# Review of an antibody Fv against the Spongiibacter replicative DNA helicase

The starting design is an antibody Fv modelled against several helices and adjoining loops of the replicative DNA helicase from Spongiibacter. All structures and binding effects described here are computed predictions, not measurements.

Target sequence, possibly a single domain: MSAPLYDEIHCLTLNLLRAAEGNDRKGEAKAFQALKALCADNADTEADHPLQWEALGDFSNNVEQAITAYETGLACAERAGLDEYIASLNFALAEVFAEQQDLARALTHAQRASELSEQLDDGKFAEAVSELVAQLEQATTEQ

Starting design: VH: QVQLVQSGAEVKKPGASVKVSCKAFGYIFRGSSIHWVRQAPGQGLEWVGWILHYYPGTNYAQKFQGRVTMTRDTSISTAYMELSRLRSDDTAVYYCARLPQFGNYLDIWGQGTMVTVSS VL: DIQMTQSPSSVSASVGDRVTIACRASESISNYLNWYQQRPGKAPQLLIYAATSLQSGVPSRFSGSGSGTDFTLTINSLQPEDFATYYCQQSYSYPFTFGGGTKLEIK

Predicted starting complex, target first:
């Protein structure tokens, strides 16, 4: 199922990127707040979709804000049965928890992404997930 | 635990181009960027620019604008820096380094690539 | 561009000494100041970020202080592996800029 607000998300993402490329901190903050507002204003409506939550997490520079965005997107993806987004959001959460040294939660999310990656026709994603799982298993063993 | 591994040393003549690769082993978070920093022999560190890991986007120091091009191939987790119209004062070790999404620091560095420009 | 001025350019010290390195920004950079260590022939390594925060794995003998324009790196009880060049770097705005470096040598 396609994202109802795809064009708006895409435009805000481009604004974020243009601001970063131009050293425009104010423009970057404004575009991020607009993306955040778009997500909040459409939450739990027919326009809600995991894509905007994933984008919000990807452009967040605050770790707790990113986790909240990704978890919200994951819940949305699970309710809608969108396996591609369930896999990608579990992978994003695994990455964040790994950065935060929470290896247990990181591995849990990575394993879920790995299970789904076998059902998806995306070899690049499957390779990325497999590598992350291997790294997390090694790190967990060394504890 | 991310490692950045760079391509090998290059010897070039003035006027040529060089393309240095930086392959990430381990995961690179989508909001991260790869920065390029160079160091001429016996000198300090000079920032060249950055490229986003996943999303399209670059930022070049004005000194290099028009001569540097940064690209990436996300399928193999590799960033590239190409510097054209080389001069002898481009002789330097070129480093790639990661800027994580949730920080404002270069926490993982490649081993460096020596580029020598001589006639 | 924000200029970063580091002093001294070199310092000679003995194992066990306390060494202080200063870094000044040409305009306020809040706490967006990082310190890197570079051993001869090696890539730089992050020591301190956000002016005062130690990177994981960095010994507690390293500390950073300051905000705004004036910053200090302190090494307490210098060890043989600490003989290296140290760079400050602002991450407040692009282009990122580095101090000229401080070479720490064995006396």
């Amino acid at each position: 199922m396609s994202a109802p607000l795809y064009d708006e998300i895409h435009c805000l993402t481009l604004n974020l990127l243009r601001a970063a490329e131009g050293n425009d901190r104010k423009g970057e903050a404004k575009a991020f707040q607009a993306l955040k507002a778009l997500c909040a204003d459409n939450a739990d409506t027919e326009a809600d979709h995991p894509l905007q939550w994933e984008a919000l997490g990807d452009f967040s520079n605050n770790v707790e804000q990113a986790i909240t965005a990704y978890e919200t997107g994951l819940a949305c993806a699970e309710r809608a049965g969108l396996d591609e987004y369930i896999a990608s959001l579990n992978f994003a959460l695994a990455e964040v928890f790994a950065e935060q040294q929470d290896l247990a939660r990181a591995l849990t999310h990575a394993q879920r992404a790995s299970e789904l990656s076998e059902q998806l026709d995306d070899g690049k994603f499957a390779e990325a997930v497999s590598e992350l799982v291997a790294q997390l298993e090694q790190a967990t063993t060394e504890q | 635990q991310v490692q950045l591994v760079q391509s090998g040393a290059e010897v070039k003549k003035p006027g040529a181009s060089v393309k240095v690769s930086c392959k990430a082993f381990g995961y690179i978070f989508r909001g991260s960027s790869i920065h390029w920093v160079r160091q001429a022999p016996g000198q300090g560190l000079e920032w060249v620019g950055w490229i986003l890991h996943y999303y399209p986007g670059t930022n070049y120091a004005q000194k290099f604008q028009g001569r540097v091009t940064m690209t990436r191939d996300t399928s193999i987790s590799t960033a590239y820096m190409e510097l054209s119209r080389l001069r002898s004062d481009d002789t330097a070790v070129y480093y790639c380094a990661r800027l994580p999404q949730f920080g404002n620091y270069l926490d993982i560095w490649g081993q460096g690539t020596m580029v020598t420009v001589s006639s | 561009d924000i200029q970063m001025t580091q002093s001294p350019s070199s310092v000679s010290a003995s194992v066990g000494d306390r060494v202080t390195i200063a870094c000044r920004a040409s305009e306020s950079i809040s706490n967006y100041l990082n310190w890197y260590q570079q051993r001869p022939g090696k890539a730089p390594q992050l020591l301190i970020y956000a002016a005062t925060s130690l990177q994981s794995g960095v010994p507690s003998r390293f500390s950073g202080s300051g905000s705004g324009t004036d910053f200090t790196l302190t090494i307490n009880s210098l060890q043989p592996e600490d003989f290296a060049t140290y760079y400050c770097q602002q991450s407040y705005s692009y282009p990122f800029t580095f101090g000229g470096g401080t070479k720490l040598e064995i006396k």

Numbering is sequential along each chain. In CDR-H1, heavy-chain Y27 and F29 cover target E95, V96 and L132, while heavy-chain R30 forms salt bridges with target E54 and D58. In CDR-H2, heavy-chain W50 rests on target A20 and E21, and heavy-chain Y55 on target L17, D58 and F59. In CDR-H3, heavy-chain R98 pairs with target E99, while heavy-chain Q101 and F102 sit around the target's S60–N62 loop. The light-chain CDR-L3 meets target N23 and R25.

Each design is made from, and compared with, the best one so far, called the incumbent.

1. With heavy-chain Y55P and light-chain Y94S, this binder is predicted to grip the target far worse. In the incumbent, heavy-chain Y55 lies against target L17, D58 and F59 and hydrogen-bonds to D58, while light-chain Y94 rests on target N23. The variant has no reliable placement. Losing both rings plausibly removes too much contact surface, and proline may also distort CDR-H2.

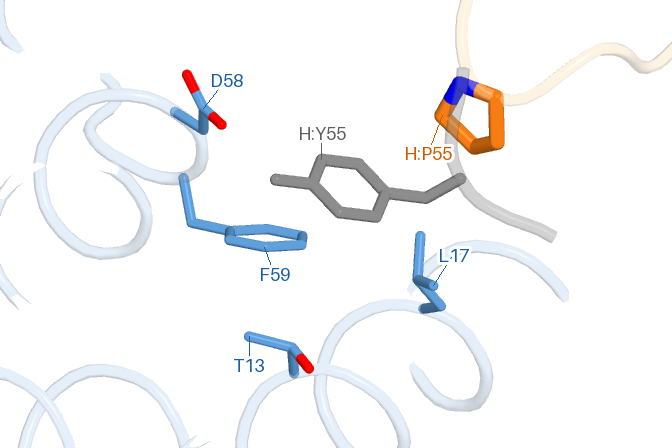
Heavy-chain Y55P is shown by target T13, L17, D58 and F59, with the old side chain gray, the new one orange and target residues blue. In every panel, a dashed line is a polar contact in that particular model; the description keeps to bonds found in a majority of the models.

2. The way I see it, heavy-chain G57R with R98K is a large predicted loss for binding. The glycine only grazes target E21, and the original arginine forms a salt bridge with target E99. No dependable pose emerges. Since lysine keeps the positive charge, crowding by a long arginine in place of glycine is the likelier cause, though neither substitution is tested alone.

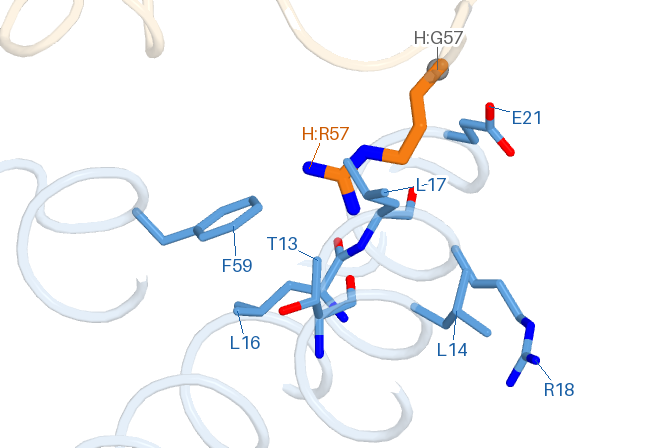
Heavy-chain G57R is laid onto the incumbent's pose among target residues including L17, R18, E21 and F59.

3. The mutant carrying heavy-chain G31D and light-chain Y94Q is classed as affinity-reducing in the prediction. Light-chain Q94 keeps the tyrosine's packing and backbone hydrogen bond with target N23. Heavy-chain position 31 goes from brushing target D58 to placing a negative charge near target E28, so repulsion is a reasonable explanation.

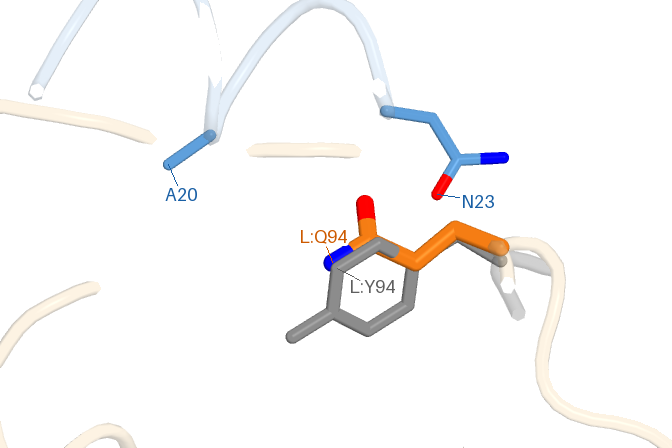
Light-chain Y94Q is shown beside target A20 and N23.

4. Heavy-chain R30Y with Y55T yields a binder expected to grip the target far less firmly than the incumbent. Tyrosine cannot reproduce the arginine's salt bridges to target E54 and D58, and threonine is probably too short to span target L17, D58 and F59. The variant's position is too uncertain to show new contacts.

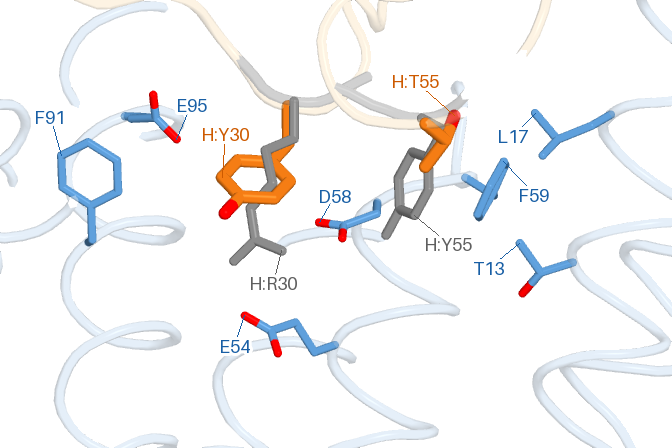
Heavy-chain R30Y and Y55T are laid onto the incumbent's pose near target L17, E54, D58, F59 and F91.

5. With heavy-chain W50Y and light-chain Y92W, the modelled grip is far worse. In the incumbent, heavy-chain W50 covers target A20 and E21, and light-chain Y92 hydrogen-bonds through its backbone to target R25. The variant finds no convincing pose. A smaller ring at the first site or a bulkier one at the second could be responsible, and the contacts do not settle which.

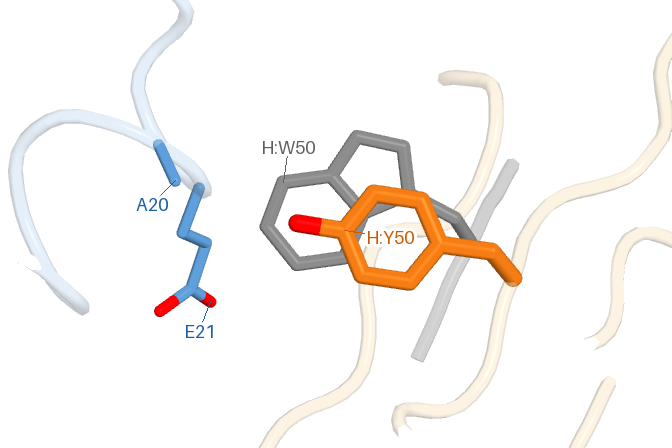
Heavy-chain W50Y is shown with target A20 and E21.

6. I read heavy-chain G26S with F102P as a large loss for predicted binding. The glycine hardly reaches target Q135, whereas the phenylalanine nestles against target N61, N62, V63, A66 and V96. Without a trustworthy new pose, I infer that removing this ring and constraining the CDR-H3 backbone is the more damaging change.

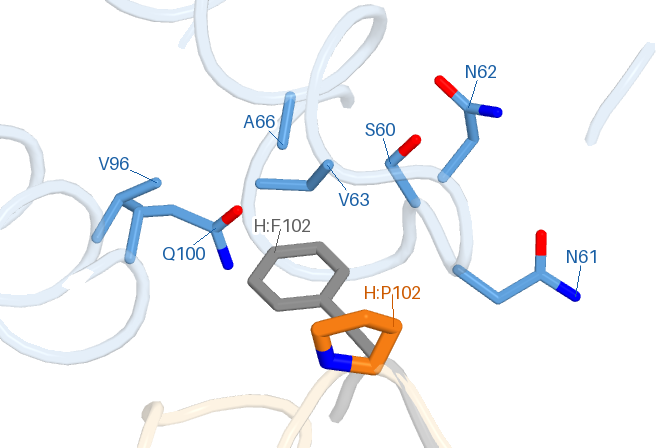
Heavy-chain F102P is laid onto the incumbent's pose by target N61, N62, V63, A66 and V96.

7. For heavy-chain Y27E with Q101L, the computed classification is strongly affinity-reducing. The incumbent's glutamine hydrogen-bonds to the backbone of target G57, D58 and S60, which a leucine side chain cannot do. Its tyrosine lies on target E95 and L132, where glutamate would bring like charges together. Either change could explain why the variant has no settled placement.

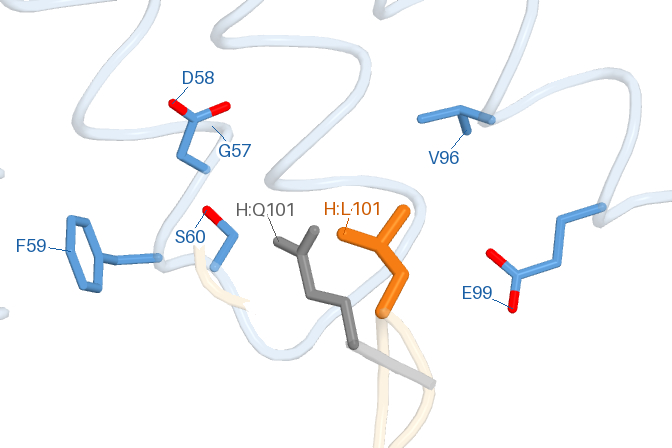
Heavy-chain Q101L is shown near target G57, D58, F59 and S60.

8. Heavy-chain Y55W with R98G yields a binder predicted to hold the target less firmly than the incumbent. Tryptophan keeps the packing on target D58 and F59 and the hydrogen bond to D58, while trading target L17 for T13 and A55. Glycine gives up the salt bridge to target E99, which heavy-chain F29 now touches. The missing charge pair is a plausible cost, although the shifted ring may contribute.

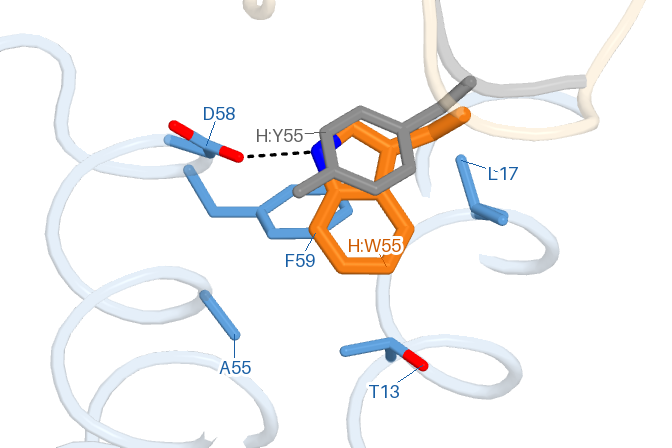
Heavy-chain Y55W is shown among target T13, L17, A55, D58 and F59.

9. With heavy-chain Y55K and light-chain Y94I, this binder is expected to grip far worse. The rings lying on target L17, D58 and F59 and on target N23 are both gone, as in design 1, and again no reliable pose results. Lysine could in principle pair with target D58, but its flexible chain is probably a poor replacement for a flat aromatic face.

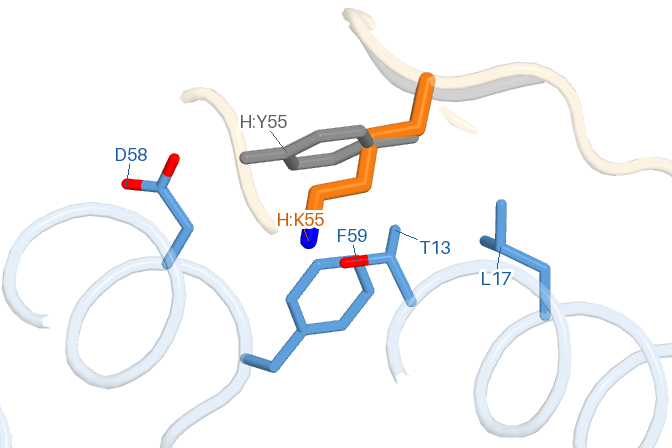
Heavy-chain Y55K is laid onto the incumbent's pose beside target T13, L17, D58 and F59.

10. To my eye, heavy-chain G57S with F102L is a large loss for modelled binding. Serine adds a small polar group where glycine skims target E21. Leucine stays hydrophobic but may not fill the phenylalanine's site around target V63, A66 and V96. The variant cannot be placed with confidence, so the two effects remain unresolved.

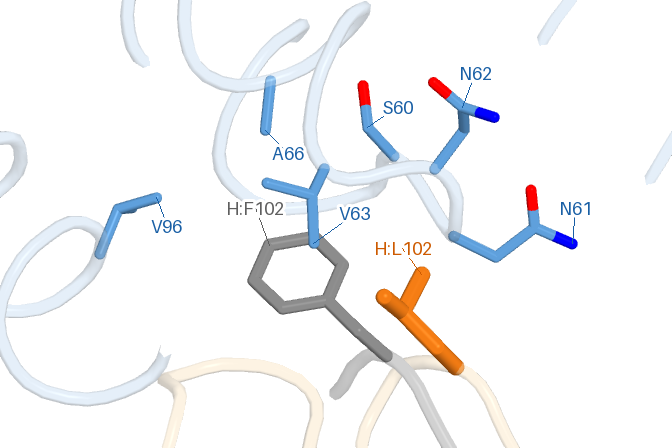
Heavy-chain F102L is shown with target N61, N62, V63, A66 and V96.

11. The mutant with heavy-chain F102M and light-chain P95T is predicted to be strongly affinity-reducing. Methionine puts a flexible chain where a rigid ring meets the target's N61–V63 stretch. The proline has only glancing contact with target N23 but may hold CDR-L3 in shape. No credible pose is available to check either idea.

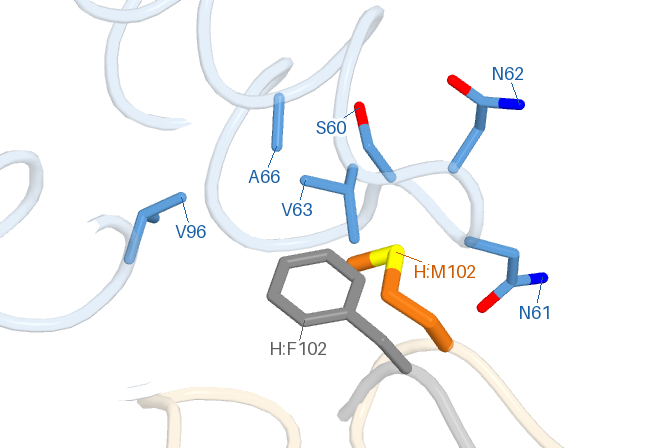
Heavy-chain F102M is shown beside target S60 through V63, A66 and V96.

12. Heavy-chain F102V with light-chain S93E yields a binder whose computed grip is far less firm than the incumbent's. The serine is only marginally in contact with target R25, which glutamate might attract, but the variant has no well-defined pose. Valine probably lacks the phenylalanine's reach across target V63, A66 and V96, consistent with the other replacements of that ring.

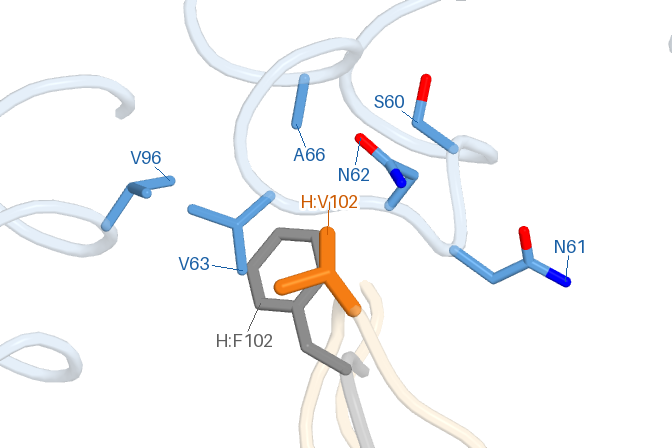
Heavy-chain F102V is shown near target N61, N62, V63, A66 and V96.

13. With heavy-chain G57A and light-chain Y92D, this binder is predicted to grip the target far better. Where glycine only grazes target E21, alanine rests against both L17 and E21, although heavy-chain W50 loses its packing on the latter. Light-chain D92 keeps the backbone hydrogen bond to target R25. The methyl group may fill a small gap too tight for arginine, and aspartate may suit the nearby positive charge, though no salt bridge appears. Neither substitution can take sole credit, and both carry forward in the new incumbent.

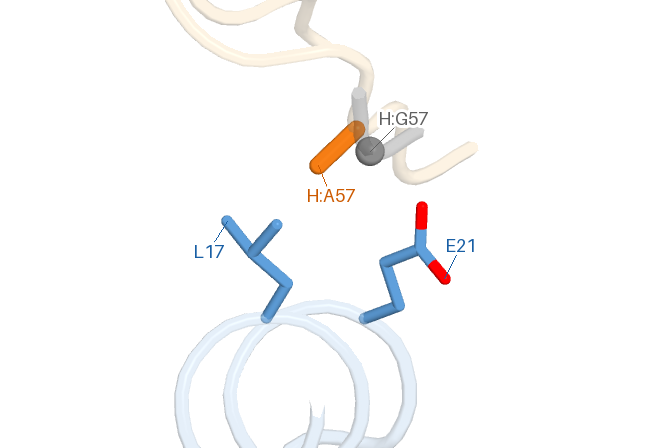
Heavy-chain G57A is shown with target L17 and E21.

14. The way I see it, heavy-chain Y27F with F29P is a predicted gain for binding. In the incumbent, the tyrosine touches target L132 and makes a backbone hydrogen bond to target Q135. Its phenylalanine replacement lies against target A98, L132, Q135 and L136, a largely nonpolar patch. Proline keeps the neighbouring contact with target V96 and exchanges E95 for E99. Better hydrophobic packing, a stiffer CDR-H1 or both may be responsible, and this design becomes the incumbent.

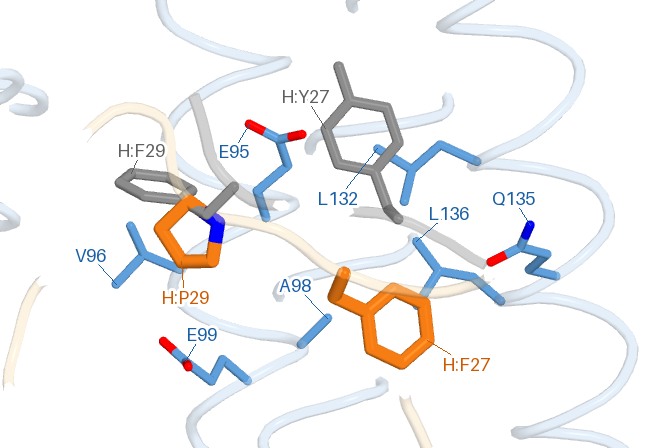
Heavy-chain Y27F and F29P are shown among target E95, V96, A98, E99, L132, Q135 and L136.

15. For heavy-chain R30E with F102T, the predicted classification is strongly affinity-reducing. The incumbent's arginine forms salt bridges with target E54 and D58, touches target A92 and hydrogen-bonds to target S88. Glutamate would likely be repelled by that acidic pair, while threonine removes the ring from the site around target V63. No reliable pose remains, and the incumbent stands.

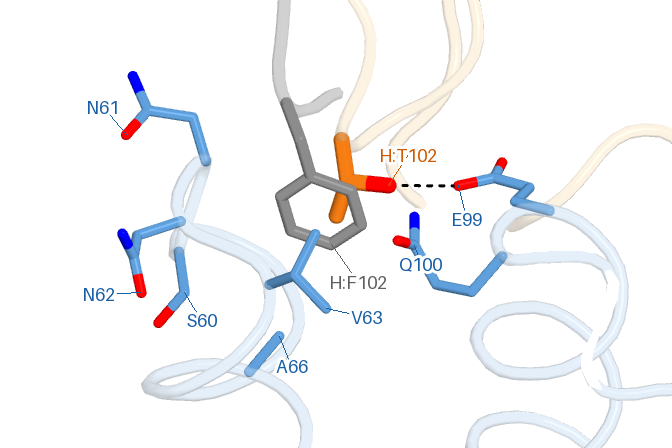
Heavy-chain F102T is shown near target N61, N62, V63, A66, E99 and Q100.

16. Heavy-chain F27Y with I28M yields a binder expected to grip more firmly than the incumbent. The restored tyrosine keeps target L132 but leaves A98, Q135 and L136 for F91, E95, A128 and E131, and hydrogen-bonds to E131. Methionine, like isoleucine, only brushes target E95, and heavy-chain G26 loses a backbone hydrogen bond to target Q135. The tyrosine's new seat may explain the gain, but it could depend on the neighbouring methionine or proline. Both substitutions are kept.

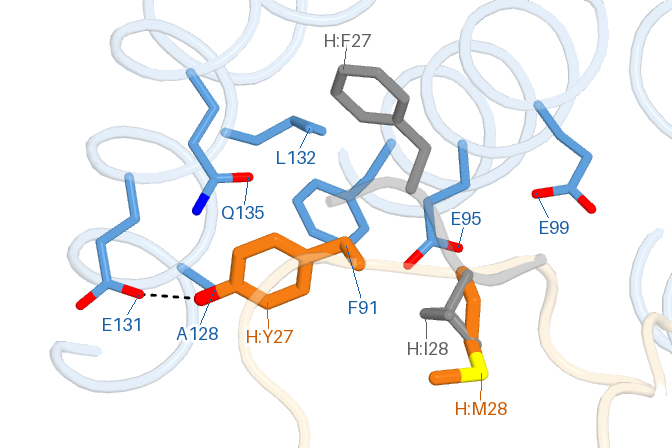
Heavy-chain F27Y and I28M are shown with target F91, E95, A128, E131, L132 and Q135.

Design 16 is the best overall, with a confidently modelled interface and far better predicted binding than the start. It differs from the start by heavy-chain I28M, F29P and G57A and light-chain Y92D.

Its sequence: VH: QVQLVQSGAEVKKPGASVKVSCKAFGYMPRGSSIHWVRQAPGQGLEWVGWILHYYPATNYAQKFQGRVTMTRDTSISTAYMELSRLRSDDTAVYYCARLPQFGNYLDIWGQGTMVTVSS VL: DIQMTQSPSSVSASVGDRVTIACRASESISNYLNWYQQRPGKAPQLLIYAATSLQSGVPSRFSGSGSGTDFTLTINSLQPEDFATYYCQQSDSYPFTFGGGTKLEIK

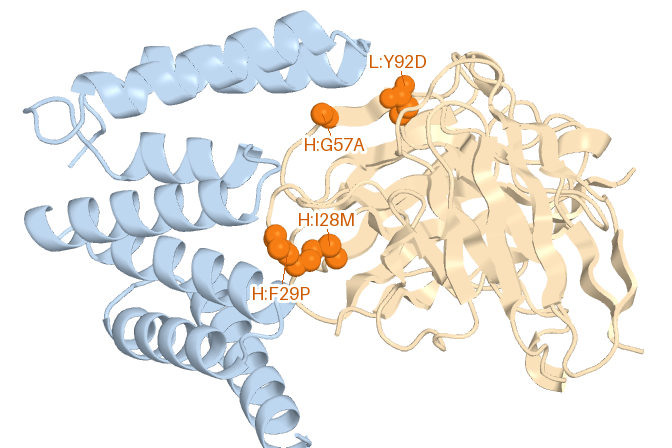
The whole final complex is shown with the target pale blue, the binder pale orange and the side chains that differ from the start as orange spheres.

Because every design changes two residues, the preferences at individual positions are inferences. The predictions favor aromatic rings at heavy-chain 102 and 55: phenylalanine against target V63, A66 and V96, and tyrosine over target L17 and F59 with a hydrogen bond to D58. They favor arginine at heavy-chain 30 and 98 to meet target E54, D58 and E99, and glutamine at heavy-chain 101 to hydrogen-bond to the target backbone.

Around that core, the favored combination has a small alanine at heavy-chain 57 together with aspartate at light-chain 92, and tyrosine, methionine and proline at heavy-chain 27 to 29. It retains heavy-chain W50 and light-chain Y94 against target A20 and N23. The predictions argue against non-aromatic residues at heavy-chain 55 or 102, a long side chain at heavy-chain 57, removing the salt bridges, and placing acidic residues in CDR-H1, which faces an already acidic surface.